Reworking a helical minibinder against a YbaB/EbfC family protein

The starting design is a 74-residue minibinder whose two helices lie against a largely helical surface of the target, a YbaB/EbfC family DNA-binding protein from Aquificota. All structures and effects on binding described here come from calculation, not experiment.

Target sequence: MNIFQMMKQLKSLQDMVKNFKEDLEKEIITYEDETCKLVANAAGKLLEIKIKTSDCKDLEEKLLKAFEELHKLTKERVKEKMDNSLLGGFGF

Starting design: SSSSSASLLEALDEIEEMLPELKELMERVARAMRRARRSRRARRRREAEEEEETAEVLWQLLKQRVRSVFAQFQ

Computed backbone of the complex, before any changes:
Amino acid sequence: MNIFQMMKQLKSLQDMVKNFKEDLEKEIITYEDETCKLVANAAGKLLEIKIKTSDCKDLEEKLLKAFEELHKLTKERVKEKMDNSLLGGFGF
Amino acid sequence: SSSSSASLLEALDEIEEMLPELKELMERVARAMRRARRSRRARRRREAEEEEETAEVLWQLLKQRVRSVFAQFQ
Repeated sequence: MNIFQMMKQLKSLQDMVKNFKEDLEKEIITYEDETCKLVANAAGKLLEIKIKTSDCKDLEEKLLKAFEELHKLTKERVKEKMDNSLLGGFGF
Repeated sequence: SSSSSASLLEALDEIEEMLPELKELMERVARAMRRARRSRRARRRREAEEEEETAEVLWQLLKQRVRSVFAQFQ
């Protein structure tokens, strides 16, 4: 591969990495049950926490379970984004 | 291996940090290749070709790093 082809491929990789990171930031994951609503993006940033109840019985346990489910949903979404990413095909 | 999105972003940030240095190396090699083309000295041409081979090795290593990140976080 000549140097000019390498430089073009490097620019392409730079753009694909930037675009993939932006896609993760834009991807929204929501978990909601009777106790709470949790919203995050696929980059792992929590965007909203809403407590829907005034009853504090078992609230901490219910929130921990809600965060576990949010984490699971986030992992599934990131895997989907990686499977569909042009970055996964890089390096031909 | 970790499948958290924070760890993935850290790996992608590391890749992005490597790109400017490799780009600068490639630009230096491109200049050396142009100078060597103007020269009738076979040694200068051979030296520029060796630098291009070095840049290609580093580029292949970076591409392998990208593939490794995707394999780690799948």

The binder's first helix runs from Ser5, beside the target's Ala42 and Ala43, to Ala30, beside the target's Ile3 and Phe4. Along the way, its leucines and Met26 cover a nonpolar strip that includes target Phe20, Val17, Leu10 and Met6, while its Asp13 and Glu16 form salt bridges with target Lys21. From the second helix, Trp59 settles among target Met6, Leu10, Leu13 and Phe90, and Phe70 and Phe73 meet target Met82. This is the initial working design, which gives way only to a design predicted to be better.

The first design has leucine in place of the binder's Lys23, which rests on target Leu10. The substitution is predicted to be neutral and is not kept. Leucine reaches target Met7, Leu10 and Lys11, but binder Leu62 loses target Leu13, so gains and losses may cancel.

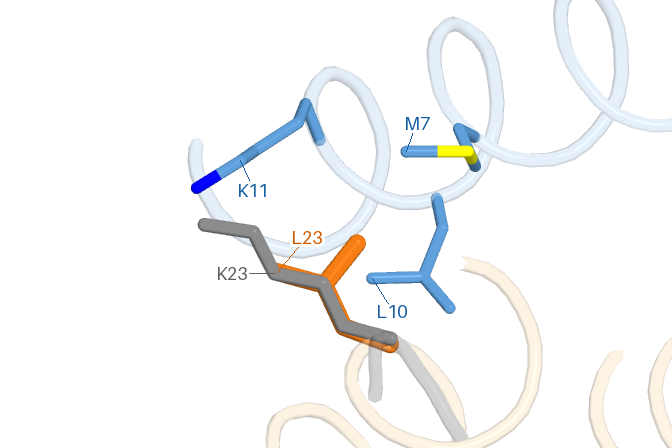
Leucine (orange) in place of Lys23 (gray), with target Met7, Leu10 and Lys11 in blue. Each close-up shows one of several predicted models, with close polar atoms joined by dashes; the text counts only contacts that most of the models share.

Next comes alanine in place of Ser5, which touches target Ala43 and hydrogen-bonds to the backbone of target Ala42. Predicted affinity is about the same, and serine stays. Alanine only grazes target Ala42, Thr74 and Val78. It has no hydroxyl, which suggests that the serine's hydrogen bond is worth little here.

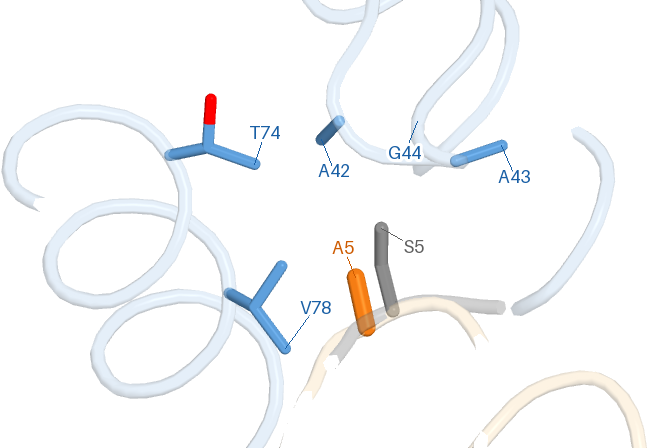
Alanine in place of Ser5, with target Ala42, Ala43, Thr74 and Val78.

Another design combines methionine in place of that same Ser5 with leucine in place of Met26, which covers target Ile3, Met6, Met7 and Leu10. The calculation disfavors the pair. Met5 leaves the target's loop for its Thr74 and Val78, and Leu26 falls short of target Leu10. Either change could be responsible.

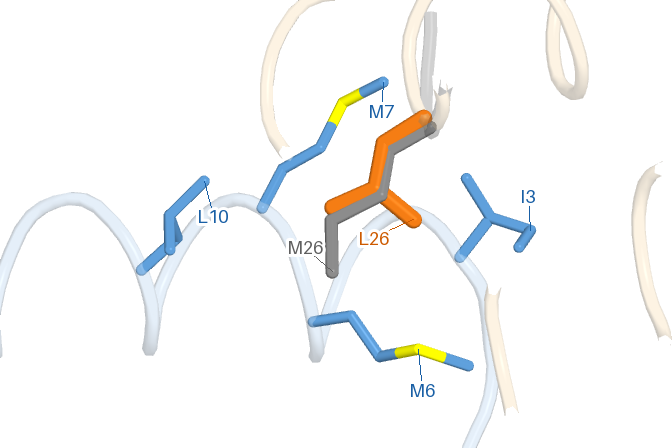
Leucine in place of Met26, with target Ile3, Met6, Met7 and Leu10.

Aspartate in place of Lys23, the neighbor of target Leu10, is tried with phenylalanine in place of Trp59, which hydrogen-bonds to target Gln9 amid its nonpolar partners. The predicted effect is neutral, and neither is retained. Asp23 hardly reaches target Leu10. Phe59 gives up the hydrogen bond and target Leu13 but keeps the other contacts, so a smaller aromatic ring may suffice.

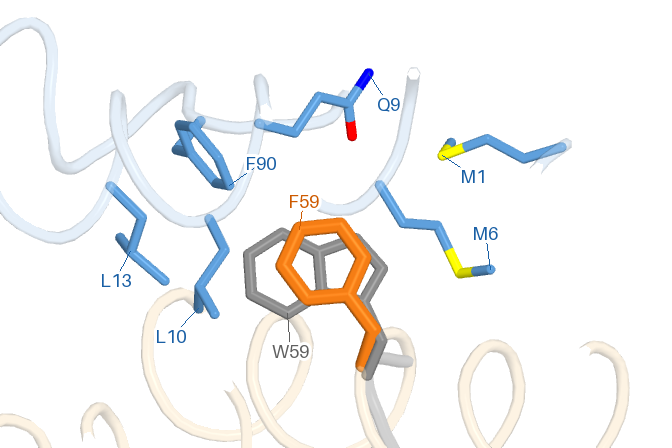
Phenylalanine in place of Trp59, with target Met6, Gln9, Leu10, Leu13 and Phe90.

Valine in place of Lys23 again changes the side chain lying against target Leu10. Predicted affinity is lower. Valine keeps that contact, while binder Glu52 loses its packing against target Asn2 and Ile3. The local contacts do not explain why valine fares worse than leucine or aspartate.

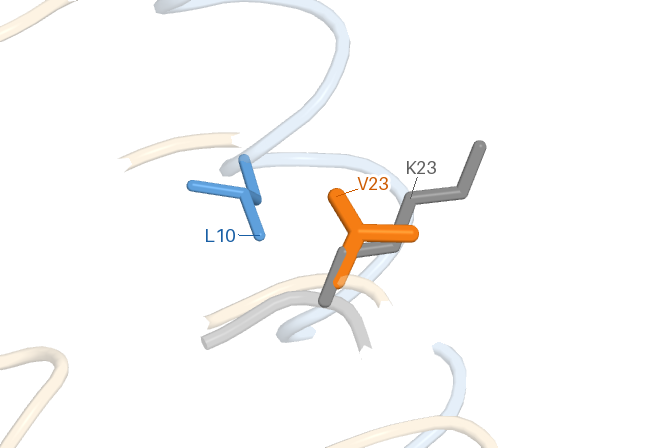
Valine in place of Lys23, with target Leu10.

The following design puts isoleucine in place of Leu12, which sits against target Val17, Phe20 and Lys21. The calculation has no real preference, so leucine remains. Isoleucine, branched closer to the backbone, keeps target Phe20 and Lys21 but loses Val17. New contacts elsewhere, including binder Leu19 with target Leu13, may compensate.

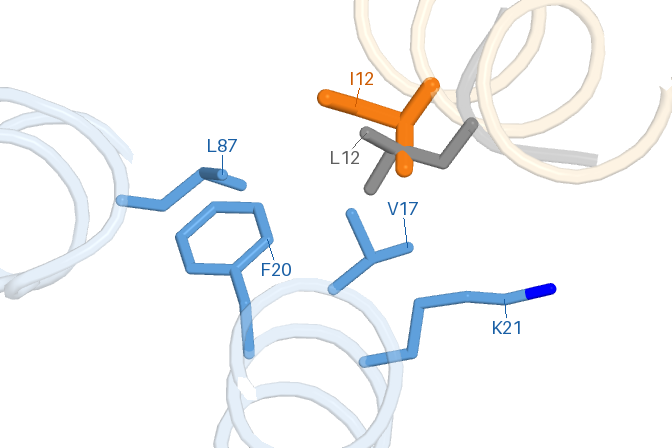
Isoleucine in place of Leu12, with target Val17, Phe20 and Lys21.

Glutamine in place of Ser5, at the target's Ala42 loop, is paired with isoleucine in place of Glu52, which contacts target Asn2 and Ile3 and hydrogen-bonds to the latter's backbone. The predicted effect is negative. Gln5 lies against target Thr74, and Ile52 just brushes target Met6. Both hydrogen bonds to the target's backbone are gone, though the cost cannot be assigned to one substitution.

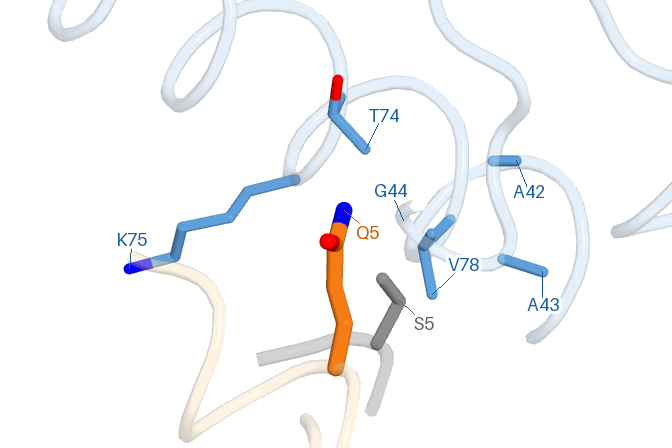
Glutamine in place of Ser5, with target Ala42, Ala43 and Thr74.

Tyrosine in place of Leu8, which touches target Phe20 and Met82, comes with serine in place of Glu52, the partner of target Asn2 and Ile3. This design is predicted to be deleterious. Tyr8 instead meets target Val78 and hydrogen-bonds to the backbone of target Ala42, while Ser52 makes no lasting contact. The new hydrogen bond apparently does not repay what is lost.

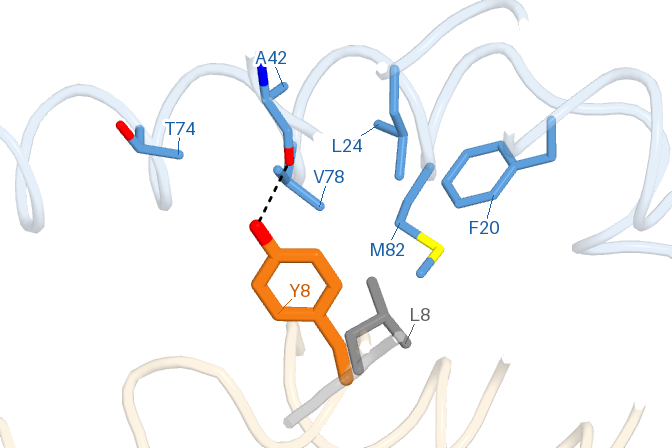
Tyrosine in place of Leu8, with target Phe20, Ala42, Val78 and Met82.

In the binder's opening loop, glutamate goes in place of Ser3, which hydrogen-bonds to target Lys75. Predicted affinity hardly moves, and serine is retained. Although glutamate could in principle pair with lysine, it finds no stable partner, perhaps because this end of the chain is mobile.

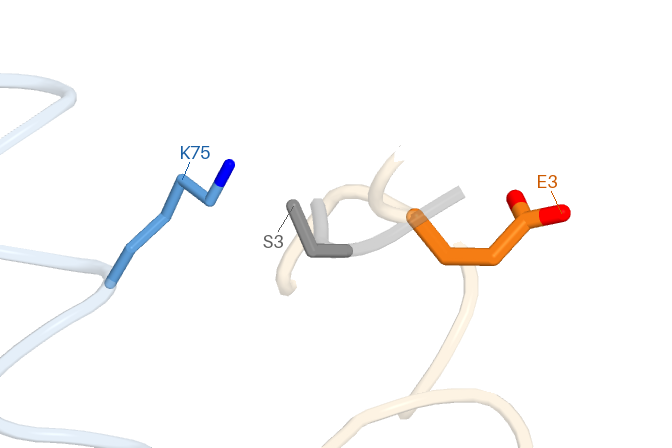
Glutamate in place of Ser3, with target Lys75.

Glycine in place of Arg34 removes a side chain that only skims target Phe4. The change is predicted to be neutral and is set aside. Glycine has no persistent contact with the target, and there was probably little to lose at this edge of the interface.

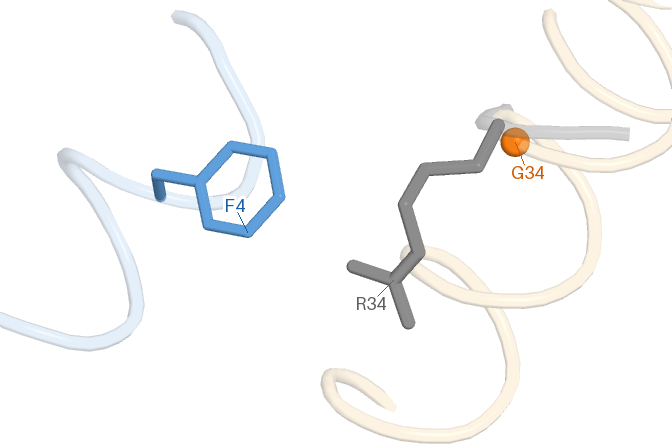
Glycine in place of Arg34, with target Phe4.

One design joins valine in place of Glu52, beside target Asn2 and Ile3, with tryptophan in place of Ala55, which lightly touches target Ile3 and Met6. The calculation rates it level with the working design, which stands. Val52 meets target Met6, and Trp55 spreads over target Met1, Met6 and Leu10. However, binder Leu19 and Met26 lose target Leu10, so the packing seems redistributed more than improved.

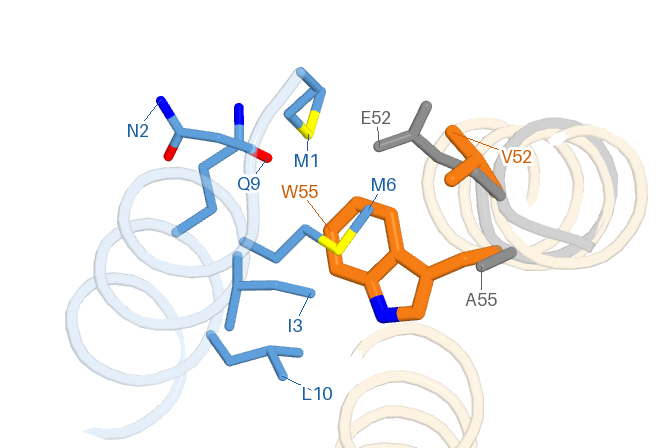
Valine in place of Glu52 and tryptophan in place of Ala55, with target Met1, Ile3, Met6 and Leu10.

The next design has methionine in place of Leu19, which contacts target Leu10 and Gln14. Predicted affinity is higher, and this becomes the working design. Methionine keeps both partners and adds target Leu13, although binder Lys23 loses target Leu10. Its longer, flexible side chain probably fits this nonpolar stretch more closely. Leu19 also reaches target Leu13 in several earlier designs that bring no gain, so the mere presence of that contact is an incomplete explanation.

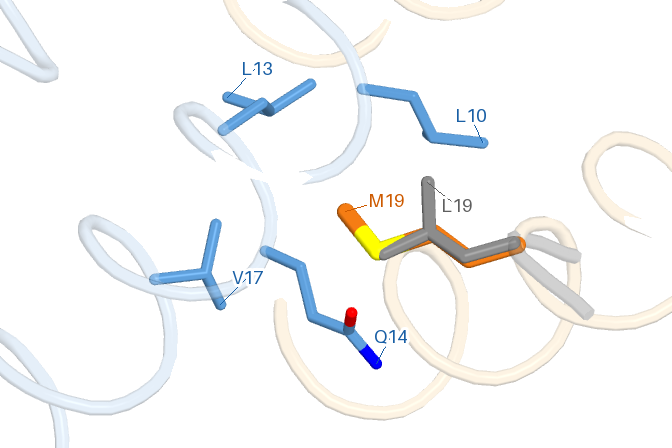
Methionine in place of Leu19, with target Leu10, Leu13, Gln14 and Val17.

With Met19 carried forward, phenylalanine goes in place of Ala55, at the fringe of target Ile3 and Met6. The predicted effect is strongly negative. Phe55 lies on target Met6, but binder Glu56 loses that residue, and target Ile3 loses both its contact with binder Ala30 and its hydrogen bond to binder Glu52. The ring may displace the start of the target chain. Size alone is an unlikely cause, since tryptophan is tolerated alongside Val52.

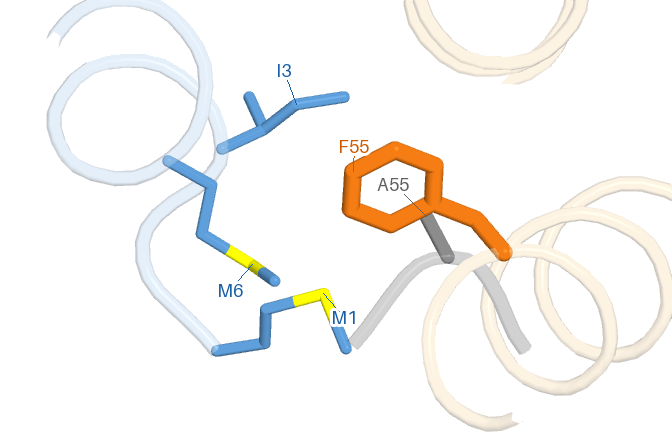
Phenylalanine in place of Ala55, with target Met1, Ile3 and Met6.

Methionine in place of Leu9, which touches target Lys21 and Ala43, is combined with glutamine in place of Met33, which has no stable contact. The pair is favored by the calculation, and both join Met19 in the working design. Met9 keeps the old partners and extends to target Leu24 and Glu25, while Gln33 grazes target Ile3. Elsewhere, binder Gln74 gains a hydrogen bond to target Asp83, and binder Glu52 and Trp59 lose their hydrogen bonds. The wider reach of Met9 is a plausible cause, but neither substitution is tested alone.

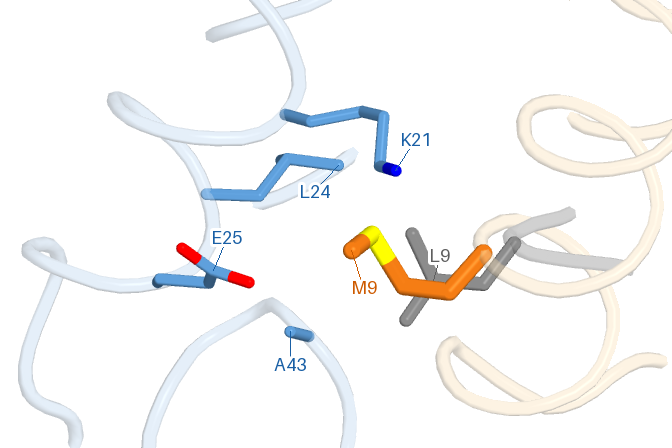
Methionine in place of Leu9, with target Lys21, Leu24, Glu25 and Ala43.

Glycine is then put in place of Met26, which lies across target Ile3, Met6, Met7 and Leu10. Predicted affinity is essentially unchanged, and methionine stays. Glycine makes only faint contact, while binder Leu22 picks up target Met6. That may offer some compensation, but the contacts do not fully explain why so much packing is dispensable.

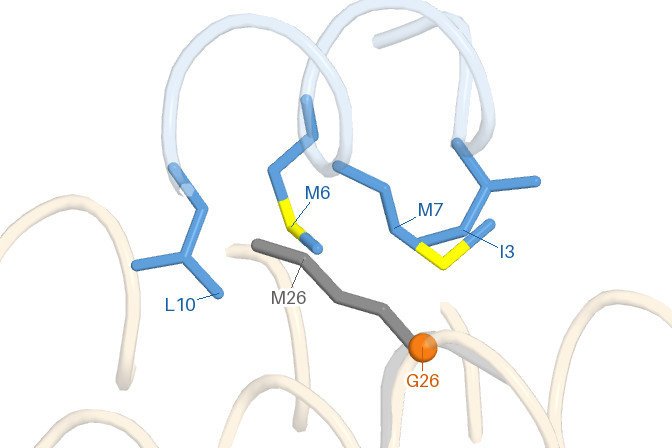
Glycine in place of Met26, with target Ile3, Met6, Met7 and Leu10.

Threonine in place of Glu52, by now only loosely touching the start of the target chain, accompanies isoleucine in place of Glu56, which rests on target Met6. The pair is predicted to be neutral and is not adopted. Thr52 has no lasting partner and Ile56 keeps target Met6, so the interface probably changes little.

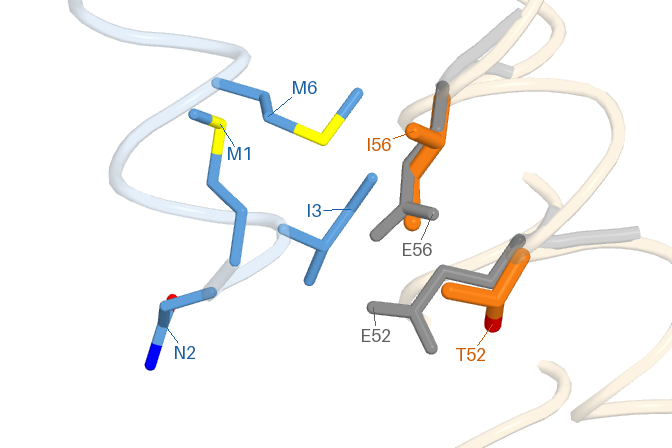
Isoleucine in place of Glu56 and threonine in place of Glu52, with target Met1, Asn2, Ile3 and Met6.

Another design has tyrosine in place of Leu12, which meets target Val17, Phe20 and Lys21, and aspartate in place of Leu62, which meets target Leu13. It is heavily disfavored by the calculation. No reliable model of the complex emerges, so new contacts cannot be described. Tyrosine may crowd its site, aspartate may bring a charge into nonpolar surroundings, or both.

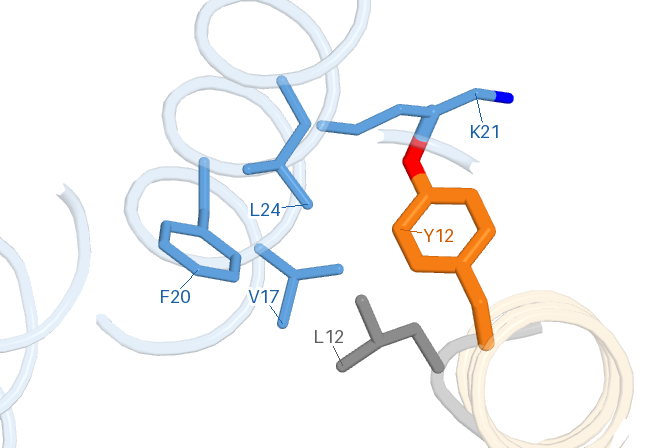
Tyrosine in place of Leu12, with target Val17, Phe20, Lys21 and Leu24.

Glutamate in place of Gln33 adds a charge where the binder scarcely reaches target Ile3. The predicted effect is negligible, and glutamine remains. Glutamate makes the same marginal contact, presumably leaving its charge in water.

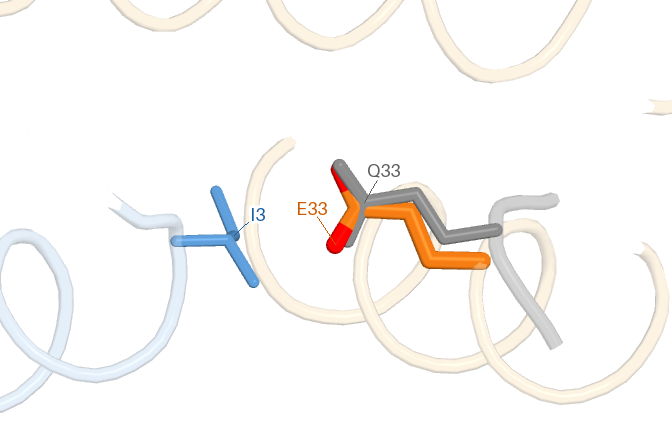
Glutamate in place of Gln33, with target Ile3.

Lysine in place of Glu56 reverses the charge next to target Met6. This is predicted to be neutral and is not carried forward. Lysine rests on target Met6 just as glutamate and isoleucine do, suggesting that the contact relies on side-chain carbons regardless of charge.

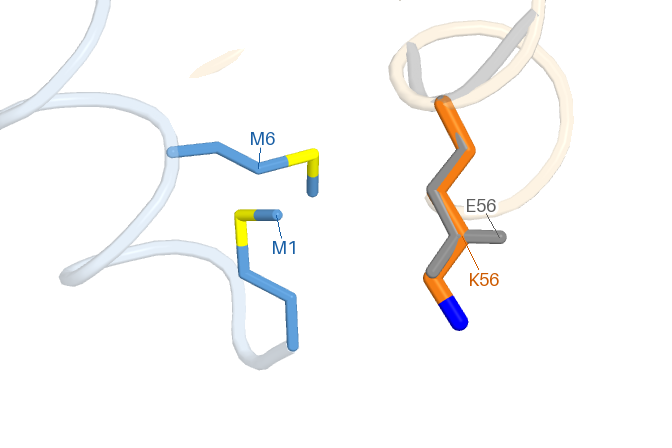
Lysine in place of Glu56, with target Met1 and Met6.

The best design overall has methionine in place of Leu9, methionine in place of Leu19 and glutamine in place of Met33. Its predicted affinity is far higher than that of the starting design, and its interface is modelled with confidence.

Final design: SSSSSASLMEALDEIEEMMPELKELMERVARAQRRARRSRRARRRREAEEEEETAEVLWQLLKQRVRSVFAQFQ

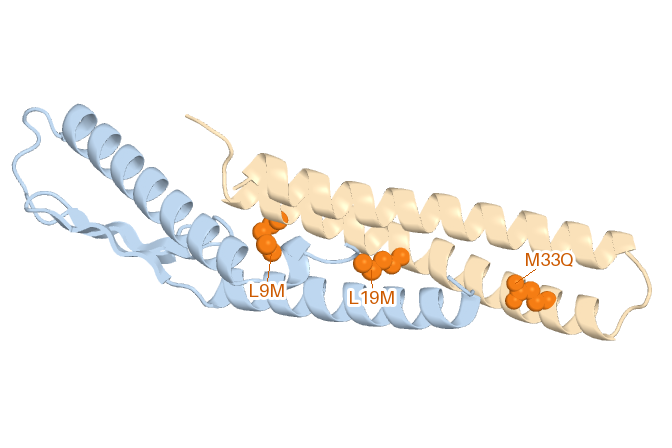
The final complex, with the target in pale blue, the binder in pale orange and its Met9, Met19 and Gln33 side chains as orange spheres.

Against this target, the predictions favor continuous nonpolar coverage of the helical strip from Leu10 to Leu24. On the binder, methionine at position 19 is the best-supported gain, and methionine at 9 is favored in company with Gln33. Aliphatic side chains at 8, 12 and 62 complete that surface, with leucine or isoleucine serving at 12, and an aromatic ring suits 59. The acidic Asp13 and Glu16 pair with target Lys21, and Phe70 and Phe73 cover target Met82, though these positions are never varied.

The predictions are more indifferent to the substitutions tried at binder positions 3, 34 and 56, to glutamate for glutamine at 33, and even to the loss of the side chain at 26. They favor keeping position 5 small, and avoiding tyrosine at 8 or 12 and aspartate at 62, although those cautions rest on paired substitutions. The direct predicted warnings are against valine at 23 and, most strongly, phenylalanine at 55.